Mutating a nanobody against a DUF2116 zinc-ribbon protein

A lysine sits on a target loop just ahead of a strand, offering both a positive charge and a long hydrocarbon stem to pack against. It belongs to a DUF2116 family Zn-ribbon domain-containing protein from Sphingobacteriaceae, and the binder is a 115-residue nanobody. Every structure here is modeled, and every verdict on binding is a prediction drawn from those models, not a measurement.

Target sequence: MKTDIAPIKIHCEECNEILHGRTDKRFCSDLCRTSFNNRRRQKEAAIDPPFIQEIPKVILKNYRILRKLSAGEKITVKKSMLEKQGFNFKFMTSYYTTLDGDIYHFCFDLGYLPIKSDRILIVNQPSQIEI

Starting binder: EVQLVESGGGLVQTGDSLRLSCAASGSTDSFDFVAWFRQAPGKQRELVARVLLENYTEYADFAKVRFTISRDTAKQTVYLQMSSLRPEDTAVYYCAVSDVYIKYWGQGTQVTVSS

Numbering runs sequentially along each chain, not by an antibody scheme. The lysine is target Lys74, and the starting binder is the first lead.

D32S is likely a wash for predicted binding. Binder Asp32, in CDR1, lies against target Lys74 and forms a salt bridge with it. Serine only grazes target Tyr96, and the binder adopts a different pose, which obscures the value of the bridge itself. The lead is unchanged.

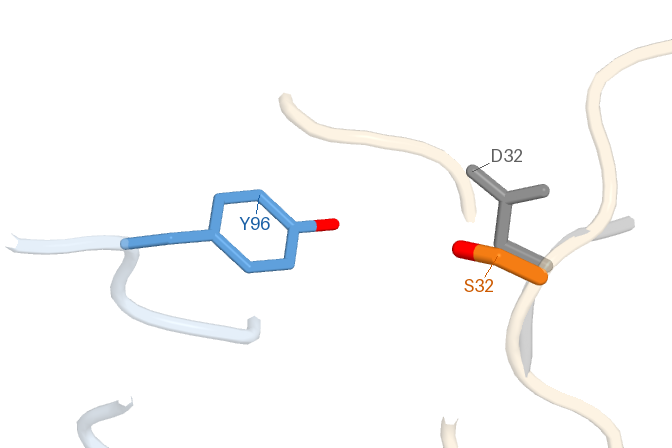
D32S near target Tyr96, with the old binder laid onto the new pose, the old side chain gray, the new one orange and target residues blue. Dashes in these pictures mark polar contacts in a single prediction; the text follows the consensus of the predictions, so the two can differ.

Binding after D99K with Y101F is predicted to be weaker. In CDR3, Asp99 brushes target Lys74, while Tyr101 rests on target Tyr96, Gln125 and Ser127 and hydrogen-bonds to Ser127 and Gln128. The candidate has no reliable pose. Losing the hydroxyl or placing a positive charge near Lys74 could each be responsible.

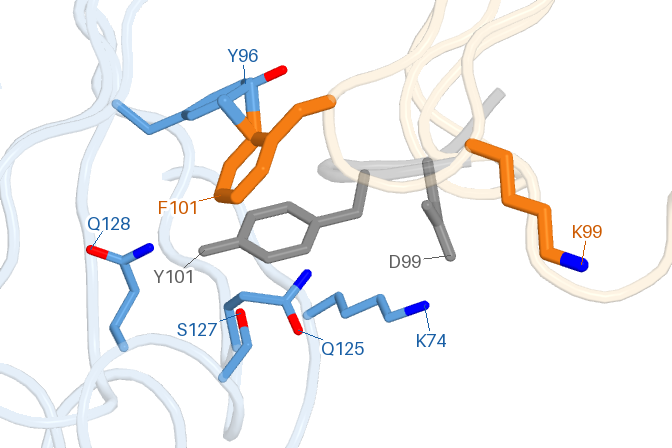
D99K and Y101F with target Lys74, Tyr96, Gln125, Ser127 and Gln128.

V100L and K103F on the binder send predicted binding far below the current lead. In CDR3, Val100 fits against target Tyr96, Tyr104 and Val123, and Lys103 pairs with target Asp100. No dependable pose emerges. Phenylalanine cannot keep the salt bridge, and leucine may crowd the valine's site.

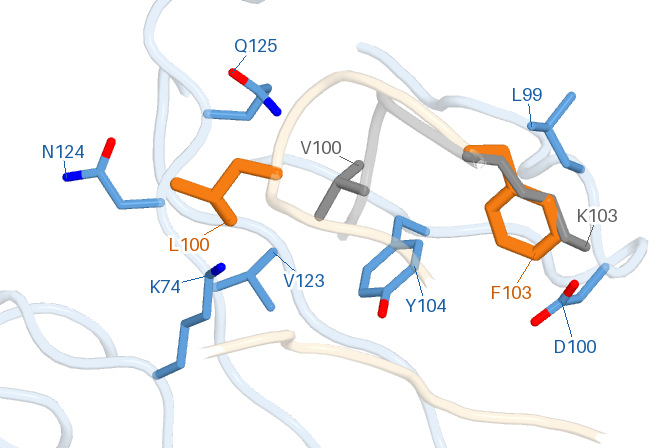
V100L and K103F laid onto the earlier pose, near target Asp100, Tyr104 and Val123.

The Y56Q plus E58Q variant is expected to lose much of its affinity. In CDR2, Tyr56 leans on target Arg119, while Glu58 lies along target Lys116 and hydrogen-bonds to its backbone. The glutamines remove a ring and a negative charge together, and with the pose uncertain, neither can be singled out.

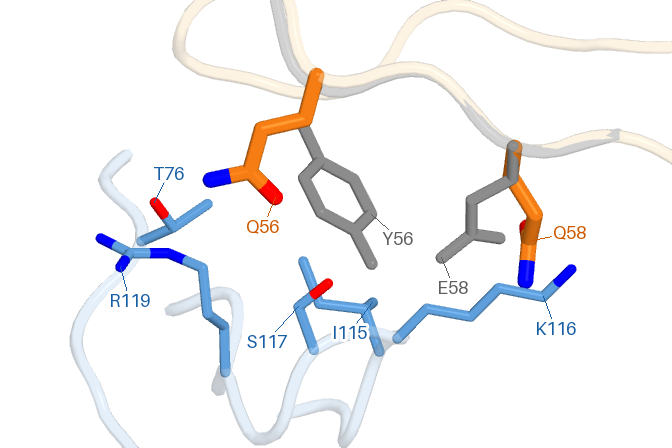
Y56Q and E58Q laid onto the earlier pose, near target Ile115, Lys116 and Arg119.

The L53I variant probably binds less strongly, according to the model. Leu53 in CDR2 touches target Lys74, Ile75 and Leu121. Isoleucine is similarly hydrophobic but branches closer to the backbone, so shape may be the problem, although there is no trustworthy pose to confirm it.

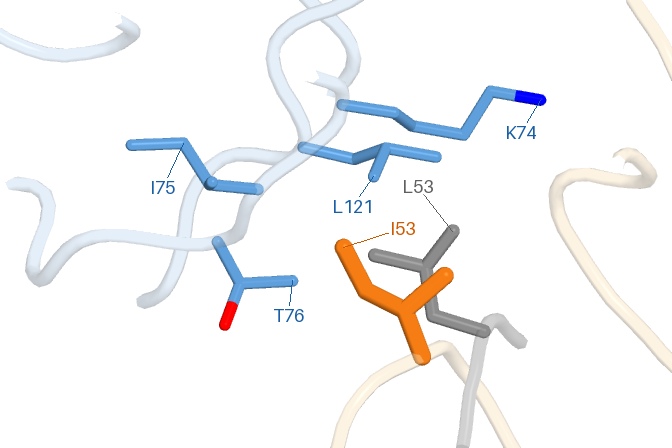
L53I with target Lys74, Ile75, Thr76 and Leu121.

Variant Y101L plus K103L, modeled against the target, shows a large loss in affinity. Its placement is unresolved, but leucines can supply neither the hydrogen bonds to target Ser127 and Gln128 nor the salt bridge to target Asp100. Hydrophobic bulk seems a poor substitute for these polar CDR3 contacts.

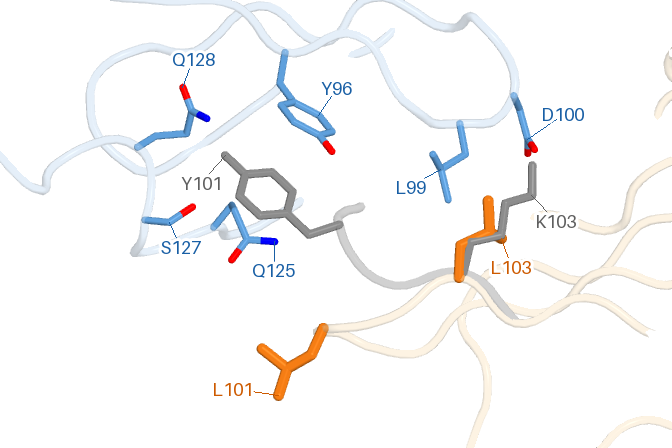
Y101L and K103L laid onto the earlier pose, near target Tyr96, Asp100, Ser127 and Gln128.

K103E is likely a setback for predicted binding. The mutation turns the binder's partner for target Asp100 into a like charge, and the model settles on no clear pose. Made alone, it supports the inference that a positive charge is useful here.

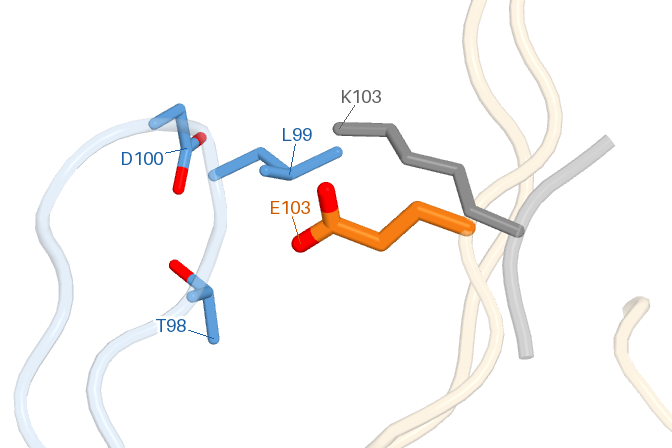
K103E with target Thr98, Leu99 and Asp100.

Binding after Y101W is computed to be much weaker, with no convincing pose. Tryptophan remains aromatic, but it is larger and lacks the hydroxyl suited to target Ser127 and Gln128. An aromatic ring alone is apparently not enough at this CDR3 position.

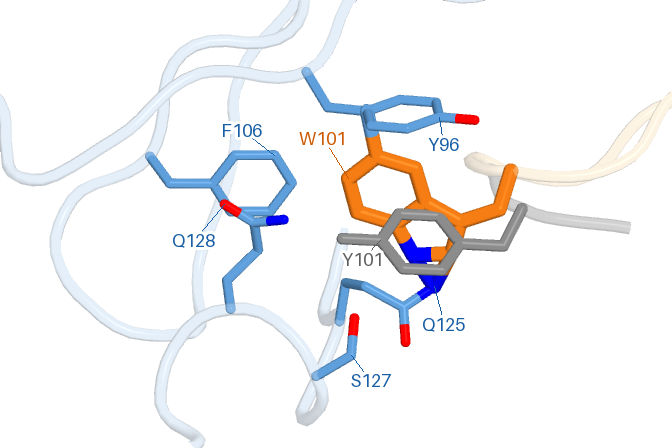
Y101W with target Tyr96, Phe106, Gln125, Ser127 and Gln128.

L52K on the binder brings predicted binding sharply down from the current lead. Leu52 in CDR2 makes a hydrophobic contact with target Ile115. The candidate cannot be placed reliably, but holding a charged amine against that nonpolar side chain would plausibly be costly.

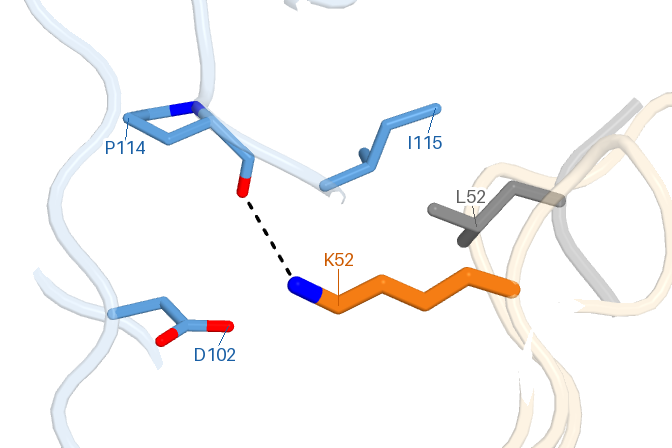
L52K with target Asp102, Pro114 and Ile115.

The D32N plus E54D variant is predicted to gain affinity and becomes the current lead. Binder Asn32 trades the salt bridge for hydrogen bonds to target Lys74 and Tyr104 and contact with Leu121. In CDR2, Glu54 has no steady partner, whereas the shorter Asp54 hydrogen-bonds to target Thr76. Binder Asp99 takes over the bridge to Lys74, while binder Leu53 loses target Ile75 and Leu121. The richer polar network may explain the gain, but neither mutation can take the credit alone.

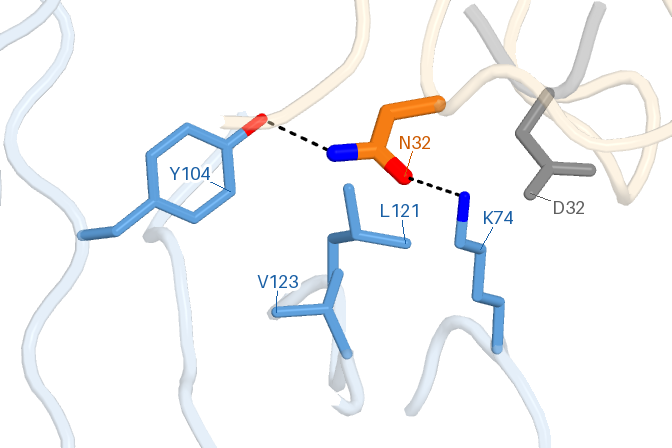
D32N, with the old binder laid onto the new pose, near target Lys74, Tyr104, Leu121 and Val123.

The S30N plus L53P variant probably binds less strongly in the model. Binder residue 30, in CDR1, keeps its backbone hydrogen bond to target Lys74. Pro53 retains Lys74 and adds target Leu121, and binder Tyr101 gains packing against target Gln128. These contacts do not explain the decline, and the candidate is dropped.

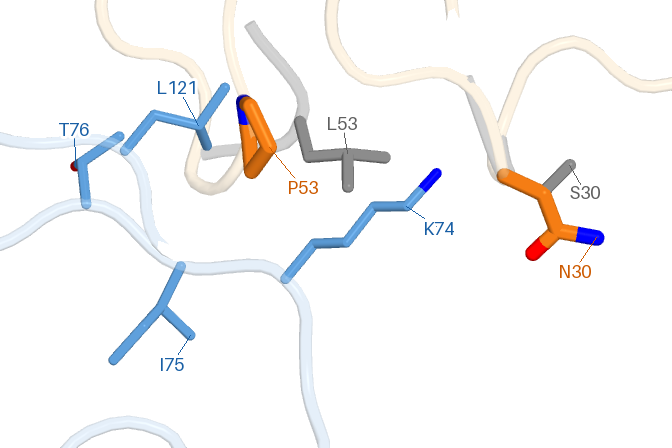
S30N and L53P with target Lys74, Ile75, Thr76 and Leu121.

Variant L53A, modeled against the target, shows a large gain in affinity and becomes the current lead. Alanine touches target Lys74 just as leucine does. Binder Asp54 now packs against target Thr76 and binder Tyr56 against target Ile115, although binder Asn32 and Phe33 lose packing with target Leu121 and Leu113, respectively. A small side chain may let CDR2 settle closer, without isoleucine's bulk or proline's backbone constraint.

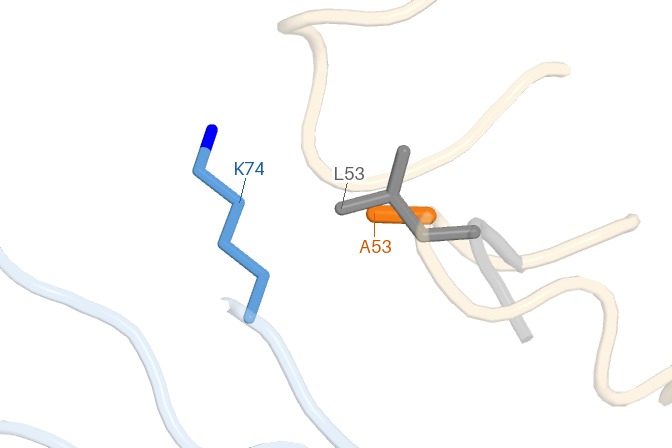
L53A beside target Lys74.

D99W is likely a major setback for predicted binding. In the current lead, binder Asp99 forms the salt bridge with target Lys74. Tryptophan removes that charge and adds a bulky ring, either of which could explain why no firm pose is found.

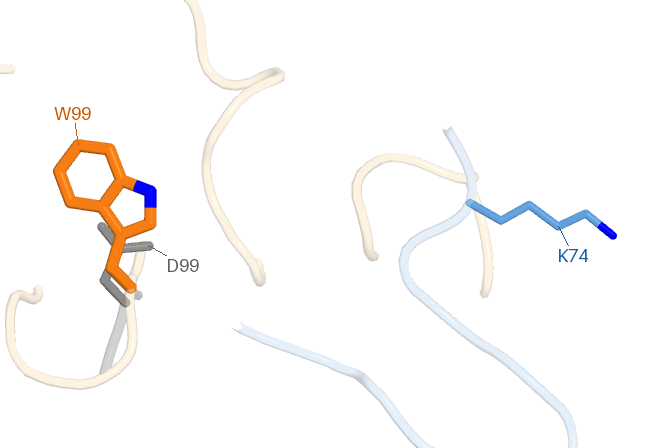
D99W beside target Lys74.

Binding after F33Y with L52F is predicted to be about the same. In CDR1, Phe33 only skims target Asp102, Tyr104 and Leu113, whereas Tyr33 hydrogen-bonds to Asp102. Binder Phe52 keeps leucine's contact with target Leu121 and adds Thr76 and Ile115, and binder Asn32 regains Leu121. However, binder Tyr56 loses its hydrogen bond to target Arg119, and binder Glu58 leaves Ile115. Gains and losses may cancel, and the lead stays.

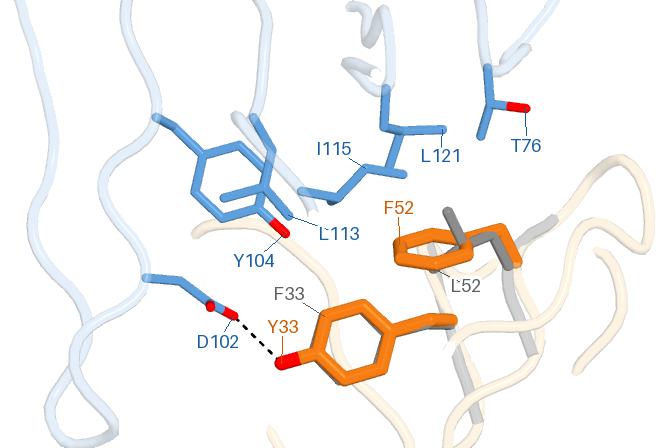
F33Y and L52F with target Thr76, Asp102, Tyr104, Leu113, Ile115 and Leu121.

N32Y and Y101V on the binder put predicted binding far below the current lead. Tyr32 lies against target Lys74, Leu121 and Val123 and bonds to the Asn124 backbone, but gives up asparagine's hydrogen bonds to Lys74 and Tyr104. Val101 keeps only target Tyr96. Binder Val100 gains target Val123, yet binder Tyr56 loses target Thr76, and the salt bridges from binder Asp99 and Lys103 both break. The new packing apparently cannot repay the polar losses.

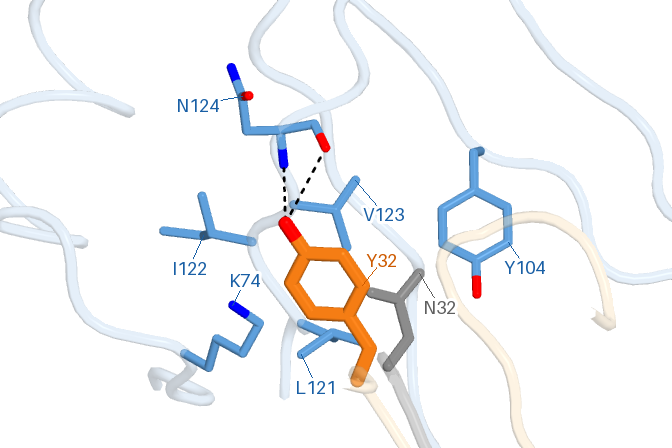
N32Y with target Lys74, Tyr104, Leu121, Val123 and Asn124.

The E58A plus Y101K variant is expected to lose a great deal of affinity, and its pose is unresolved. Alanine removes the side chain that lies along target Ile115 and Lys116 and bonds to the latter's backbone. Lysine replaces the ring that meets target Tyr96 with a flexible, charged chain. Either could account for the loss.

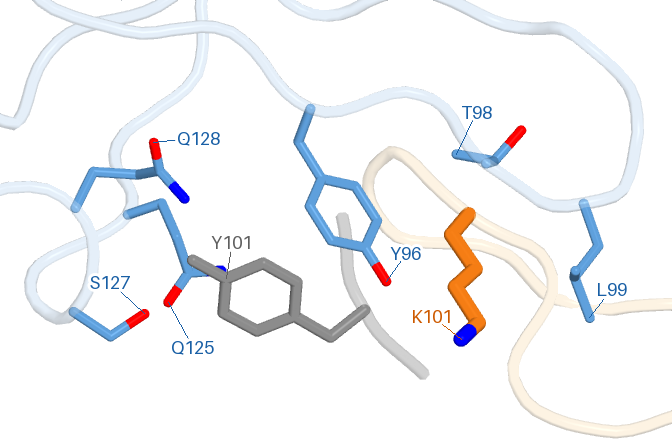
Y101K laid onto the earlier pose, near target Tyr96, Gln125, Ser127 and Gln128.

The R50T variant probably binds far less strongly, by the model's estimate. Arg50 in CDR2 forms a salt bridge with target Asp102, which short, neutral threonine cannot reproduce. No reliable pose remains, suggesting that this arginine helps anchor the binder.

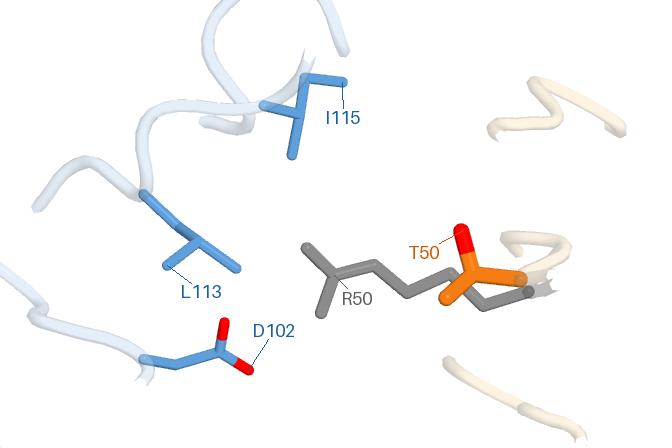
R50T laid onto the earlier pose, near target Asp102, Leu113 and Ile115.

Variant N32S plus L52R, modeled against the target, shows a large loss in affinity and no clear pose. Serine may be too short for asparagine's hydrogen bonds to target Lys74 and Tyr104, while arginine brings charge to leucine's contact with target Leu121. The result echoes L52K, although the two mutations are not separated here.

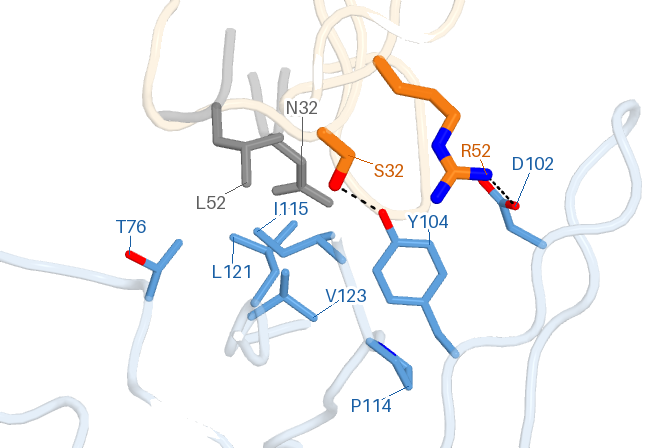
N32S and L52R with target Tyr104, Ile115, Leu121 and Val123.

The best design overall carries D32N, L53A and E54D. It is predicted to bind far more strongly than the starting binder, and its interface is modeled with confidence.

Final binder: EVQLVESGGGLVQTGDSLRLSCAASGSTDSFNFVAWFRQAPGKQRELVARVLADNYTEYADFAKVRFTISRDTAKQTVYLQMSSLRPEDTAVYYCAVSDVYIKYWGQGTQVTVSS

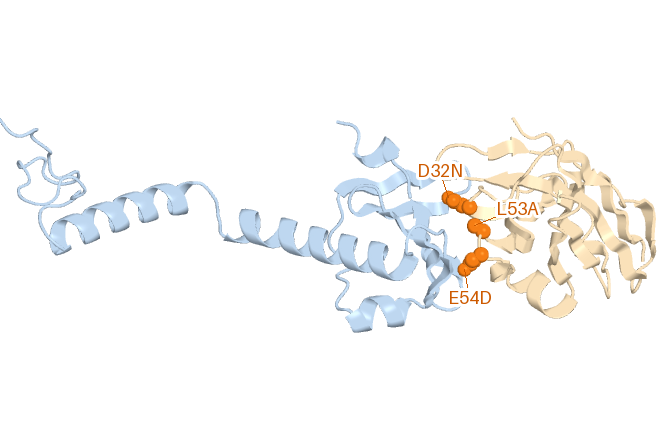
The final complex, with the target pale blue, the binder pale orange and side chains that differ from the start as orange spheres.

The predictions favor a binder that answers this target's charges: Arg50 for target Asp102, Lys103 for target Asp100 and Asp99 for target Lys74. They also favor tyrosine at binder position 101, lying against target Tyr96 and hydrogen-bonding to Ser127 and Gln128. Every candidate that replaces it fares worse, though only tryptophan is tried alone. Binder Tyr56, Glu58 and Val100 look worth keeping, on the weaker evidence of paired mutations.

Around target Lys74 and Thr76, the models prefer a small alanine at binder position 53, along with the short hydrogen-bonding pair Asn32 and Asp54. Binder position 52 suits a hydrophobic side chain, either leucine or, alongside F33Y, phenylalanine. The predictions argue against positive charge at 52, bulk at 53, and trading the salt bridges or the hydrogen bonds of Tyr101 for extra hydrophobic surface.